# Mutating a minibinder against L-rhamnose mutarotase

The target, L-rhamnose mutarotase: MQRVCFLLKVRADRLDEYRERHAAVCPEMLAALQATGWRNYSLFLREDGLLVGYLETEDFAAARAGMEATEVNARWQAEMAPFFESLDGARPDESMTPLTEVFHLA

The starting binder, a 93-residue helical minibinder: GEIERIKAEAEEMYKEFRVKKRALRRKIARLLKLANFYKDKDPEMYRALMNQAEAVVQELRAVRREQAAYFKEALKALGGQEEELYELAYKYA

Predicted structure:
Amino acid sequence: MQRVCFLLKVRADRLDEYRERHAAVCPEMLAALQATGWRNYSLFLREDGLLVGYLETEDFAAARAGMEATEVNARWQAEMAPFFESLDGARPDESMTPLTEVFHLA
Amino acid sequence: GEIERIKAEAEEMYKEFRVKKRALRRKIARLLKLANFYKDKDPEMYRALMNQAEAVVQELRAVRREQAAYFKEALKALGGQEEELYELAYKYA
Repeated sequence: MQRVCFLLKVRADRLDEYRERHAAVCPEMLAALQATGWRNYSLFLREDGLLVGYLETEDFAAARAGMEATEVNARWQAEMAPFFESLDGARPDESMTPLTEVFHLA
Repeated sequence: GEIERIKAEAEEMYKEFRVKKRALRRKIARLLKLANFYKDKDPEMYRALMNQAEAVVQELRAVRREQAAYFKEALKALGGQEEELYELAYKYA
């Protein structure tokens, strides 16, 4: 089991809508995440727009590739892209660079 | 006229990009299914299939970049004012 943490930056003037979009994520998207191995997946949002993602998975490259193969993720990432700063034309899910884990207590 | 020719070509290219991206997504899904079959049976085969799936992911990302570049150029040729083409250019970028 691999622990993954990544950072993204949500535009500060779009925070309320970003939160609203995540209040009721559609069942198709939830099913895709579950089927592709995303476990204990949480997004944490700081008031300035820093977004901290945490998940557990057996293989993050496989989990991401699984989502790339779905239509629902393609639609979701296109809808979410305008909420983020500094993606340089990339989709948000192309920018999920894992941080280095420096401590863990089971 | 010129504007209508550009719009017709852009709509045709949108359909071609959509077909190409769907084919790549199906290929990724198939490779992942095959990799999962070998996961506990043949670790070397599992890793090889996962590497192939990752290569197809990179190919899909390249197609998305190609599509964005095409529609950016088509939008420039229309003066940057064509709402329909503008929406298509960013829908799948």

The site on the target is mostly helical. Ala61, Ala62, Ala65 and Ala69 form a low, nonpolar patch, with acidic Glu58 and Asp59 at one end and Glu68, Glu71 and Glu94 toward the other. The binder covers the patch with Ile28, Leu32, Met50 and Val57 and meets the acids mainly with arginines. All structures and binding outcomes here come from computational prediction, and none is measured.

Each mutant is built from, and compared with, the reference: the best design so far, initially the starting binder.

## R22I/Y46R

What does R22I/Y46R do to predicted affinity? It leaves it about the same. Binder residue 22 gives up its salt bridge to target Glu71, while residue 46 trades a hydrogen bond with target Asp59 for a salt bridge. The changes may offset each other, or both may matter little. Neither is kept.

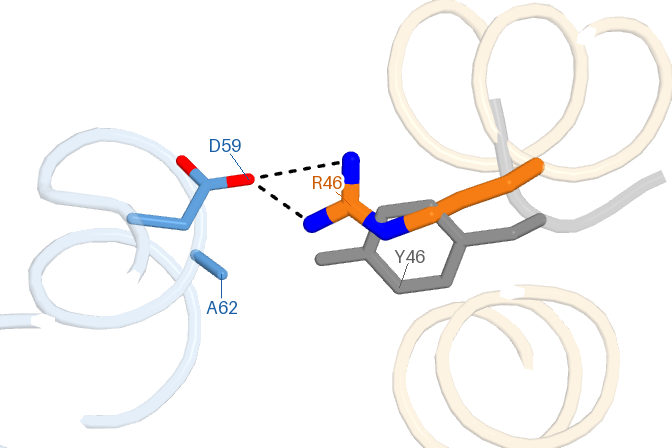
Y46R beside target Asp59 and Ala62, with the old side chain gray, the new one orange and target residues blue. These views use one predicted model apiece and draw its polar contacts as dashes; a bond that most other predictions lack is treated as absent in the text.

## R47K/V57K

Is the R47K/V57K mutant predicted to bind more tightly than the reference? No, far more weakly, and it cannot be placed reliably on the target. In the reference, binder Arg47 has no lasting contact, whereas Val57 rests against target Ala65 and Glu68. Forcing a long, charged lysine into that snug spot is the likelier cause, though neither mutation is tested alone.

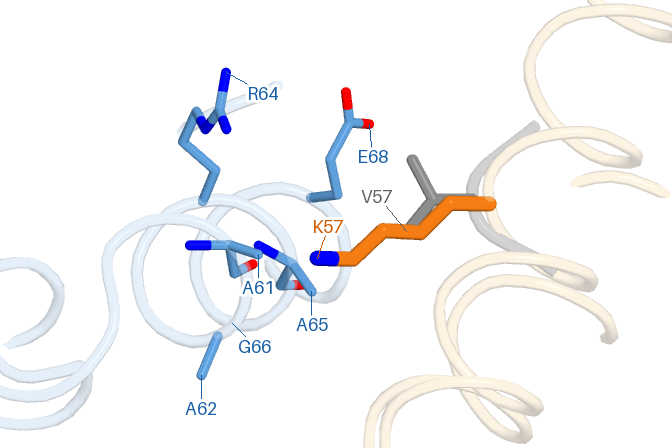
V57K, laid onto the reference's pose, near target Ala61, Arg64, Ala65 and Glu68.

## A10V

Is modelled binding with A10V tighter, looser or the same? Tighter. Binder residue 10 makes no steady target contact as either alanine or valine. Elsewhere, binder Tyr90 gains contact with target Arg75 and Glu79, and binder Ala93 with target Ala74. The larger valine may adjust how the helices sit together, bringing the binder's C-terminal end to the target. This mutant becomes the reference.

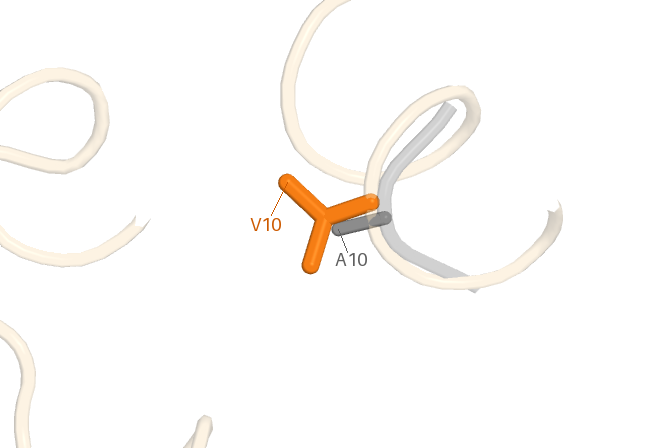
A10V, with the old binder laid onto the new pose and no target residue close enough to draw.

## E84F

Suppose E84F is present: is the binder expected to be poorer? No, about as good as before. Neither glutamate nor phenylalanine at this position in the third helix engages the target, so the ring adds nothing evident and is not kept.

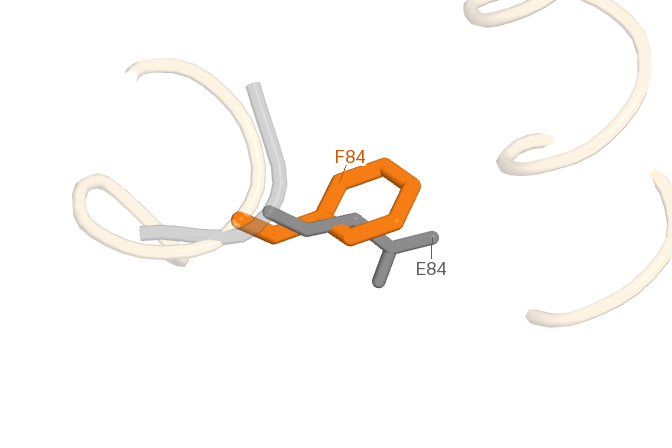
E84F, with no target residue close enough to draw.

## R25V

How does R25V affect computed affinity? It reduces it greatly. Binder Arg25 lies along target Glu68, Ala69 and Glu71 and forms a salt bridge with Glu71. The short, uncharged valine reaches only Ala69. The binder also shifts, breaking the salt bridges from its Lys39 to target Glu58 and its Arg61 to target Glu68. Arg25 appears to hold the wider interface in register.

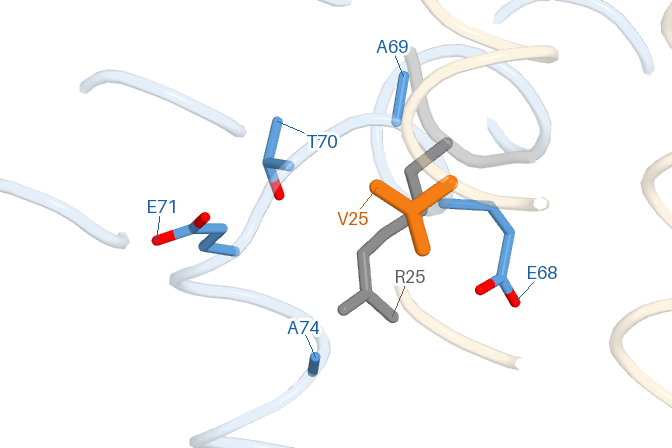
R25V beside target Glu68, Ala69 and Glu71.

## R25F/Y90N

Does R25F/Y90N give tighter predicted binding than the reference? No, it is much weaker, and no dependable bound arrangement emerges. The binder loses both the arginine that pairs with target Glu71 and the tyrosine that lies against target Arg75 and Glu79. This mutant alone cannot separate their effects.

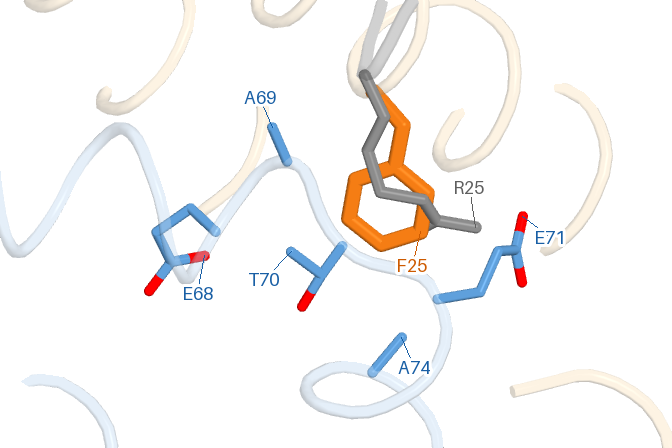
R25F in the double mutant, with target Glu68, Ala69 and Glu71.

## R25F

What is the prediction for R25F alone: tighter, looser or the same? Much looser, so this mutation is enough for a large loss without Y90N. Binder Phe25 touches target Glu68, Ala69 and Ala74 but cannot form the salt bridge with Glu71. Since small and large nonpolar side chains both fare badly, the position probably needs arginine's charge and flexible reach.

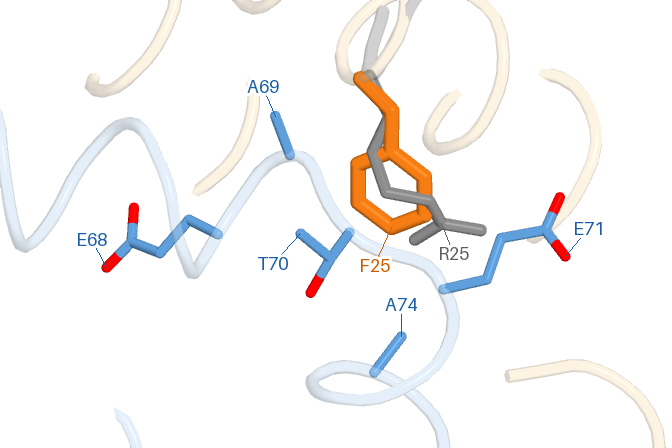
R25F beside target Glu68, Ala69, Glu71 and Ala74.

## R61E/A89P

With R61E/A89P in place, is this a poorer binder in the model? Yes, far poorer. Binder Arg61 forms a salt bridge with target Glu68, and Glu61 instead sets a negative charge beside that acid. Binder residue 89 goes from grazing target Ala78 to contacting target Pro92, with the binder docked differently. Charge repulsion and a proline straining the third helix could both contribute.

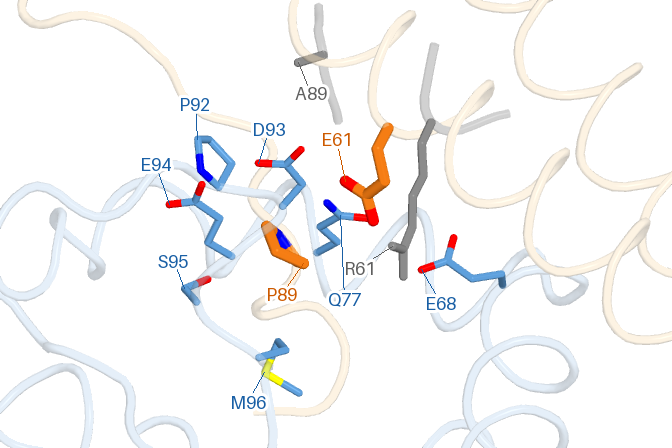
R61E/A89P with target Glu68, Pro92, Asp93 and Glu94.

## R61Y/Q81A

What does R61Y/Q81A do to expected affinity? It raises it. Binder Tyr61 replaces the salt bridge to target Glu68 with a hydrogen bond and lies against target Glu68 and Glu94. It also removes a positive charge near target Arg64, which now pairs with binder Glu54. That could explain the gain, but Q81A, in a binder loop without steady target contact, may act indirectly. Both mutations enter the reference.

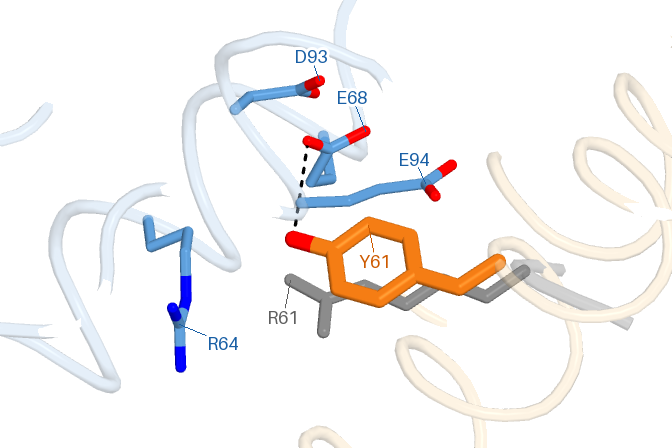
R61Y among target Arg64, Glu68, Asp93 and Glu94.

## Y61H/R65Y

Is Y61H/R65Y modelled to bind more tightly than the reference? No, more weakly. Binder His61 keeps the hydrogen bond to target Glu68 and the contact with Glu94, but its smaller ring no longer packs against Glu68. Binder residue 65 loses a glancing contact with target Glu94, along with its positive charge. Either change could be responsible.

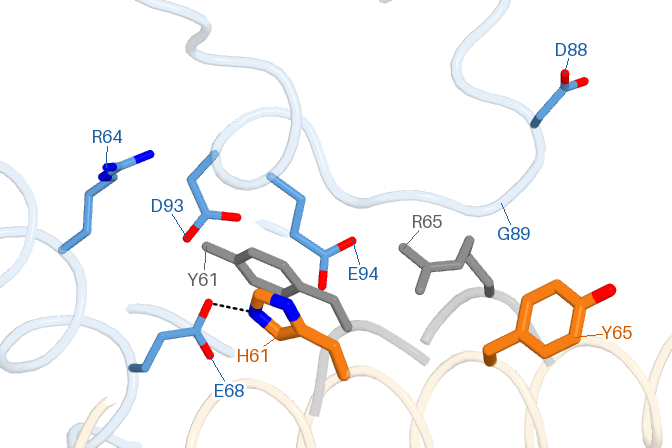
Y61H/R65Y with target Arg64, Glu68, Asp93 and Glu94.

## Y86N

Does Y86N make computed binding tighter, looser or the same? About the same, and the reference stands. Asparagine at binder position 86 contacts target Pro82 as tyrosine does, so the aromatic ring seems dispensable.

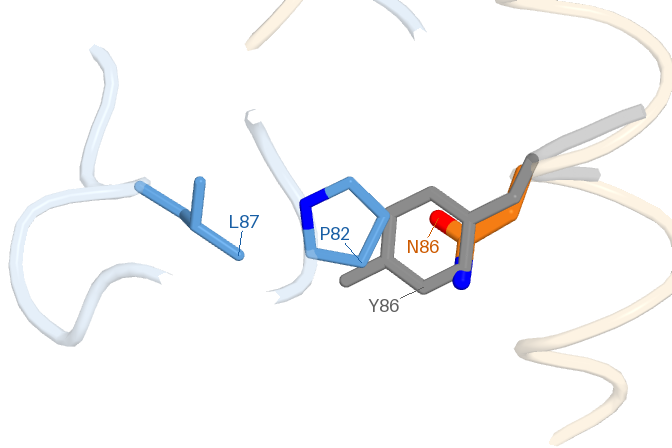
Y86N beside target Pro82 and Leu87.

## R22P

Suppose the binder carries R22P: does its predicted binding suffer? Yes, severely. Binder Arg22 only brushes target Glu71 in this reference, and losing that hardly explains the drop, especially as isoleucine is tolerated in R22I/Y46R. Proline lacks the backbone hydrogen that helical bonding needs and probably distorts the first helix. A distant contact, binder Ala93 with target Arg75, also disappears.

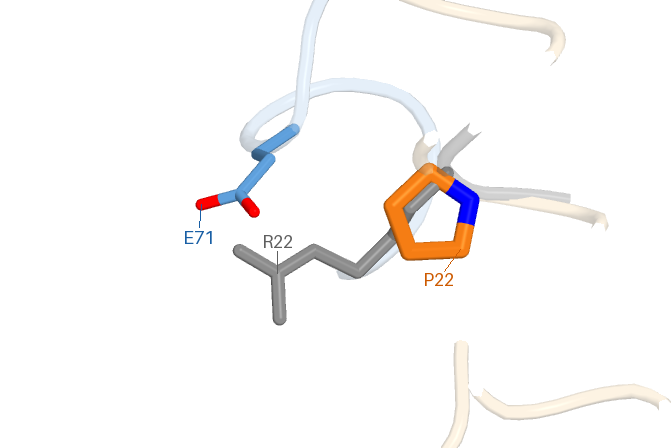
R22P beside target Glu71.

## L32S/L60K

What happens to modelled affinity with L32S/L60K? It falls. Binder Leu32 covers target Ala65, which the small, polar serine scarcely reaches. Binder Lys60 gains a salt bridge to target Glu68 and a hydrogen bond to its backbone, but binder Arg25 loses its contact with Glu68 and its salt bridge to target Glu71. Lost nonpolar cover, a disturbed Arg25 or both may outweigh the new bonds.

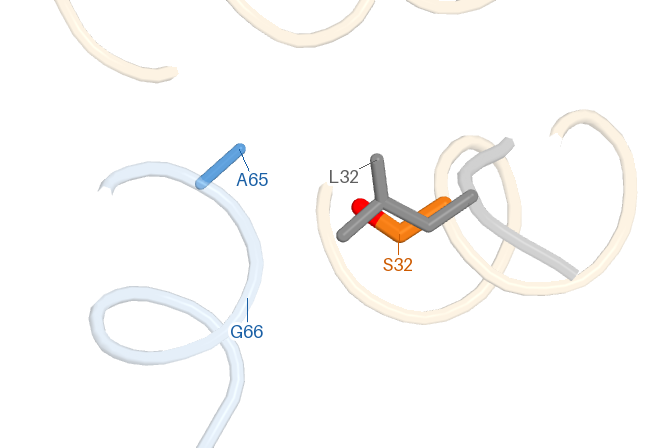
L32S beside target Ala65 and Gly66.

## Y90H

Is the Y90H mutant expected to bind more tightly than the reference? No, binding is essentially unchanged, and tyrosine stays. Binder His90 holds on to target Ala78 and Glu79 but lets go of Arg75. The salt bridge from binder Glu54 to target Arg64 also goes, suggesting that neither lost contact is critical.

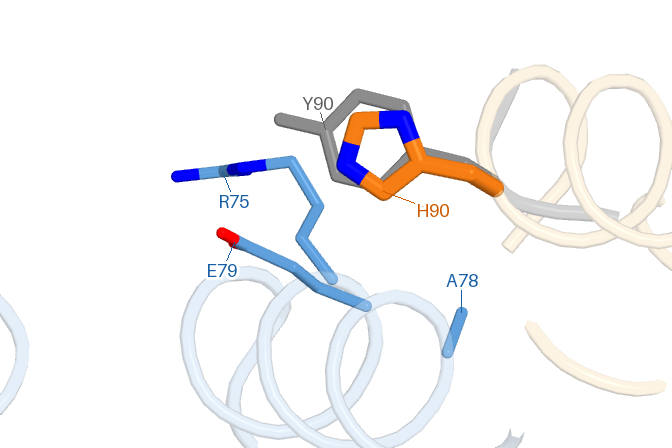
Y90H beside target Arg75, Ala78 and Glu79.

## Y61R/Y86A

What is the computed verdict on Y61R/Y86A: tighter, looser or the same? About the same, so neither mutation is kept. Binder Arg61 restores the salt bridge to target Glu68, while Ala86 loses contact with target Pro82. Arginine seems to serve about as well as tyrosine here, a caution against crediting the R61Y/Q81A gain to Tyr61 alone.

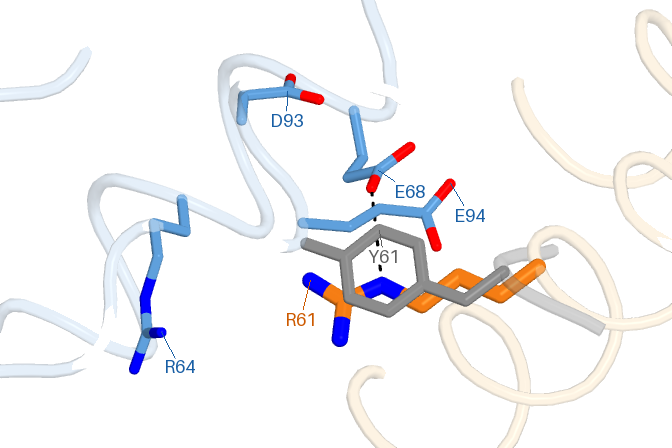
Y61R among target Arg64, Glu68, Asp93 and Glu94.

## A29L

If A29L is introduced, is the binder predicted to be poorer? No, about as good as before. Leucine at binder position 29 only skims target Ala69, as alanine does, and binder Tyr61 loses contact with target Glu94 at no evident cost. The reference is unchanged.

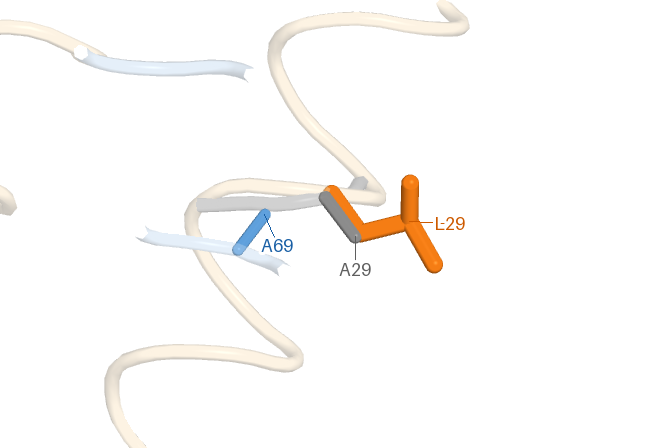
A29L beside target Ala69.

## Y86Q

What does Y86Q do to computed affinity? Very little, and it is not kept. Binder Gln86 maintains the contact with target Pro82. Together with the asparagine and alanine mutants, this suggests an undemanding position.

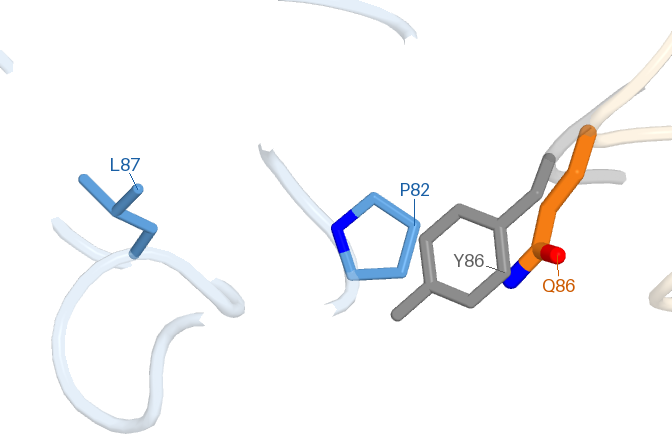
Y86Q beside target Pro82 and Leu87.

## A29M

Does A29M tighten modelled binding? No, it is essentially unchanged. Binder Met29 does settle against target Ala69, which alanine hardly reaches, but the added contact apparently contributes too little to matter. Alanine stays.

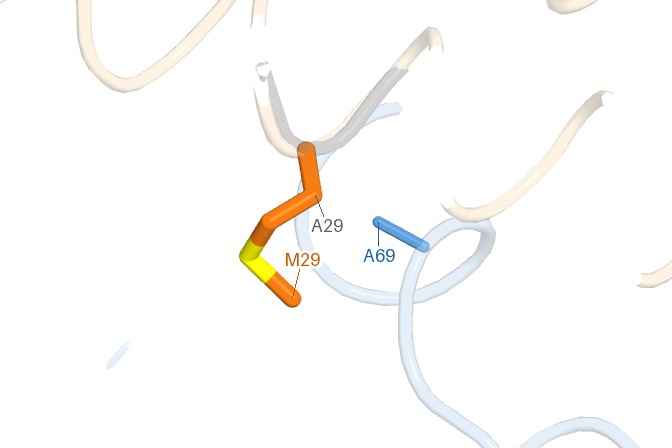
A29M beside target Ala69.

## M50I

Is predicted binding with M50I tighter, looser or the same? Tighter. Binder Met50 contacts target Ala62, while Ile50 covers both Ala61 and Ala62. Binder Tyr61 also gains a hydrogen bond to the backbone of target Asp93. The branched, less flexible isoleucine probably fits the flat alanine patch better, and it joins the reference.

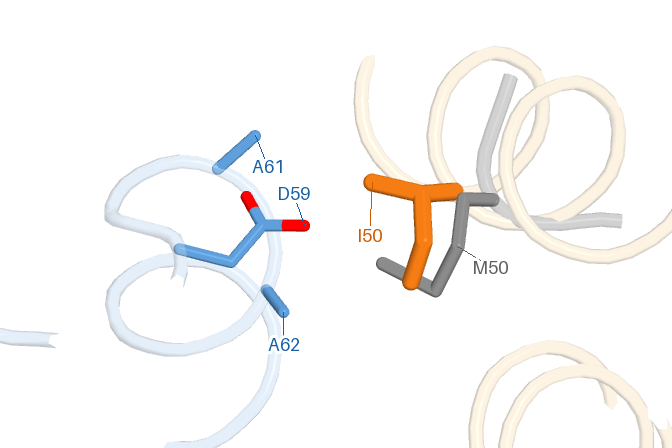
M50I beside target Asp59, Ala61 and Ala62.

## A10V/M50I/R61Y/Q81A

The best design overall carries these four mutations and is predicted to bind far better than the starting binder, with a confidently modelled interface.

Its sequence: GEIERIKAEVEEMYKEFRVKKRALRRKIARLLKLANFYKDKDPEMYRALINQAEAVVQELYAVRREQAAYFKEALKALGGAEEELYELAYKYA

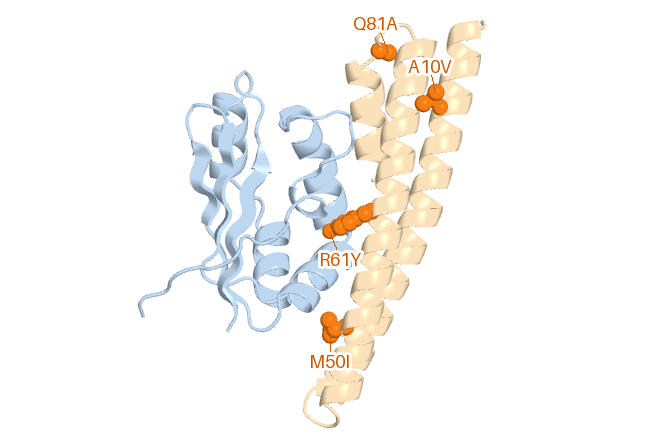
The final complex, with the target pale blue, the binder pale orange and side chains that differ from the start as orange spheres.

## What this target wants from a binder

The predictions favor nonpolar side chains over the target's alanine patch, supplied by binder Ile28, Leu32, Ile50 and Val57, with partners for the surrounding acids. The clearest requirement is binder Arg25, which pairs with target Glu71. Binder position 61 suits tyrosine or arginine, either of which can bond to target Glu68. Binder Lys39, Arg47 and Arg64 add salt bridges to target Glu58, Asp59 and Glu68 respectively, though their individual worth is untested. Away from the interface, valine is favored over alanine at binder position 10, while positions 29, 84, 86 and 90 accept substitutions without benefit.

The predictions argue against nonpolar replacements for binder Arg25 and against proline at position 22. Less directly, since the evidence comes from double mutants, they also disfavor lysine or serine over the alanine patch and an acid facing target Glu68.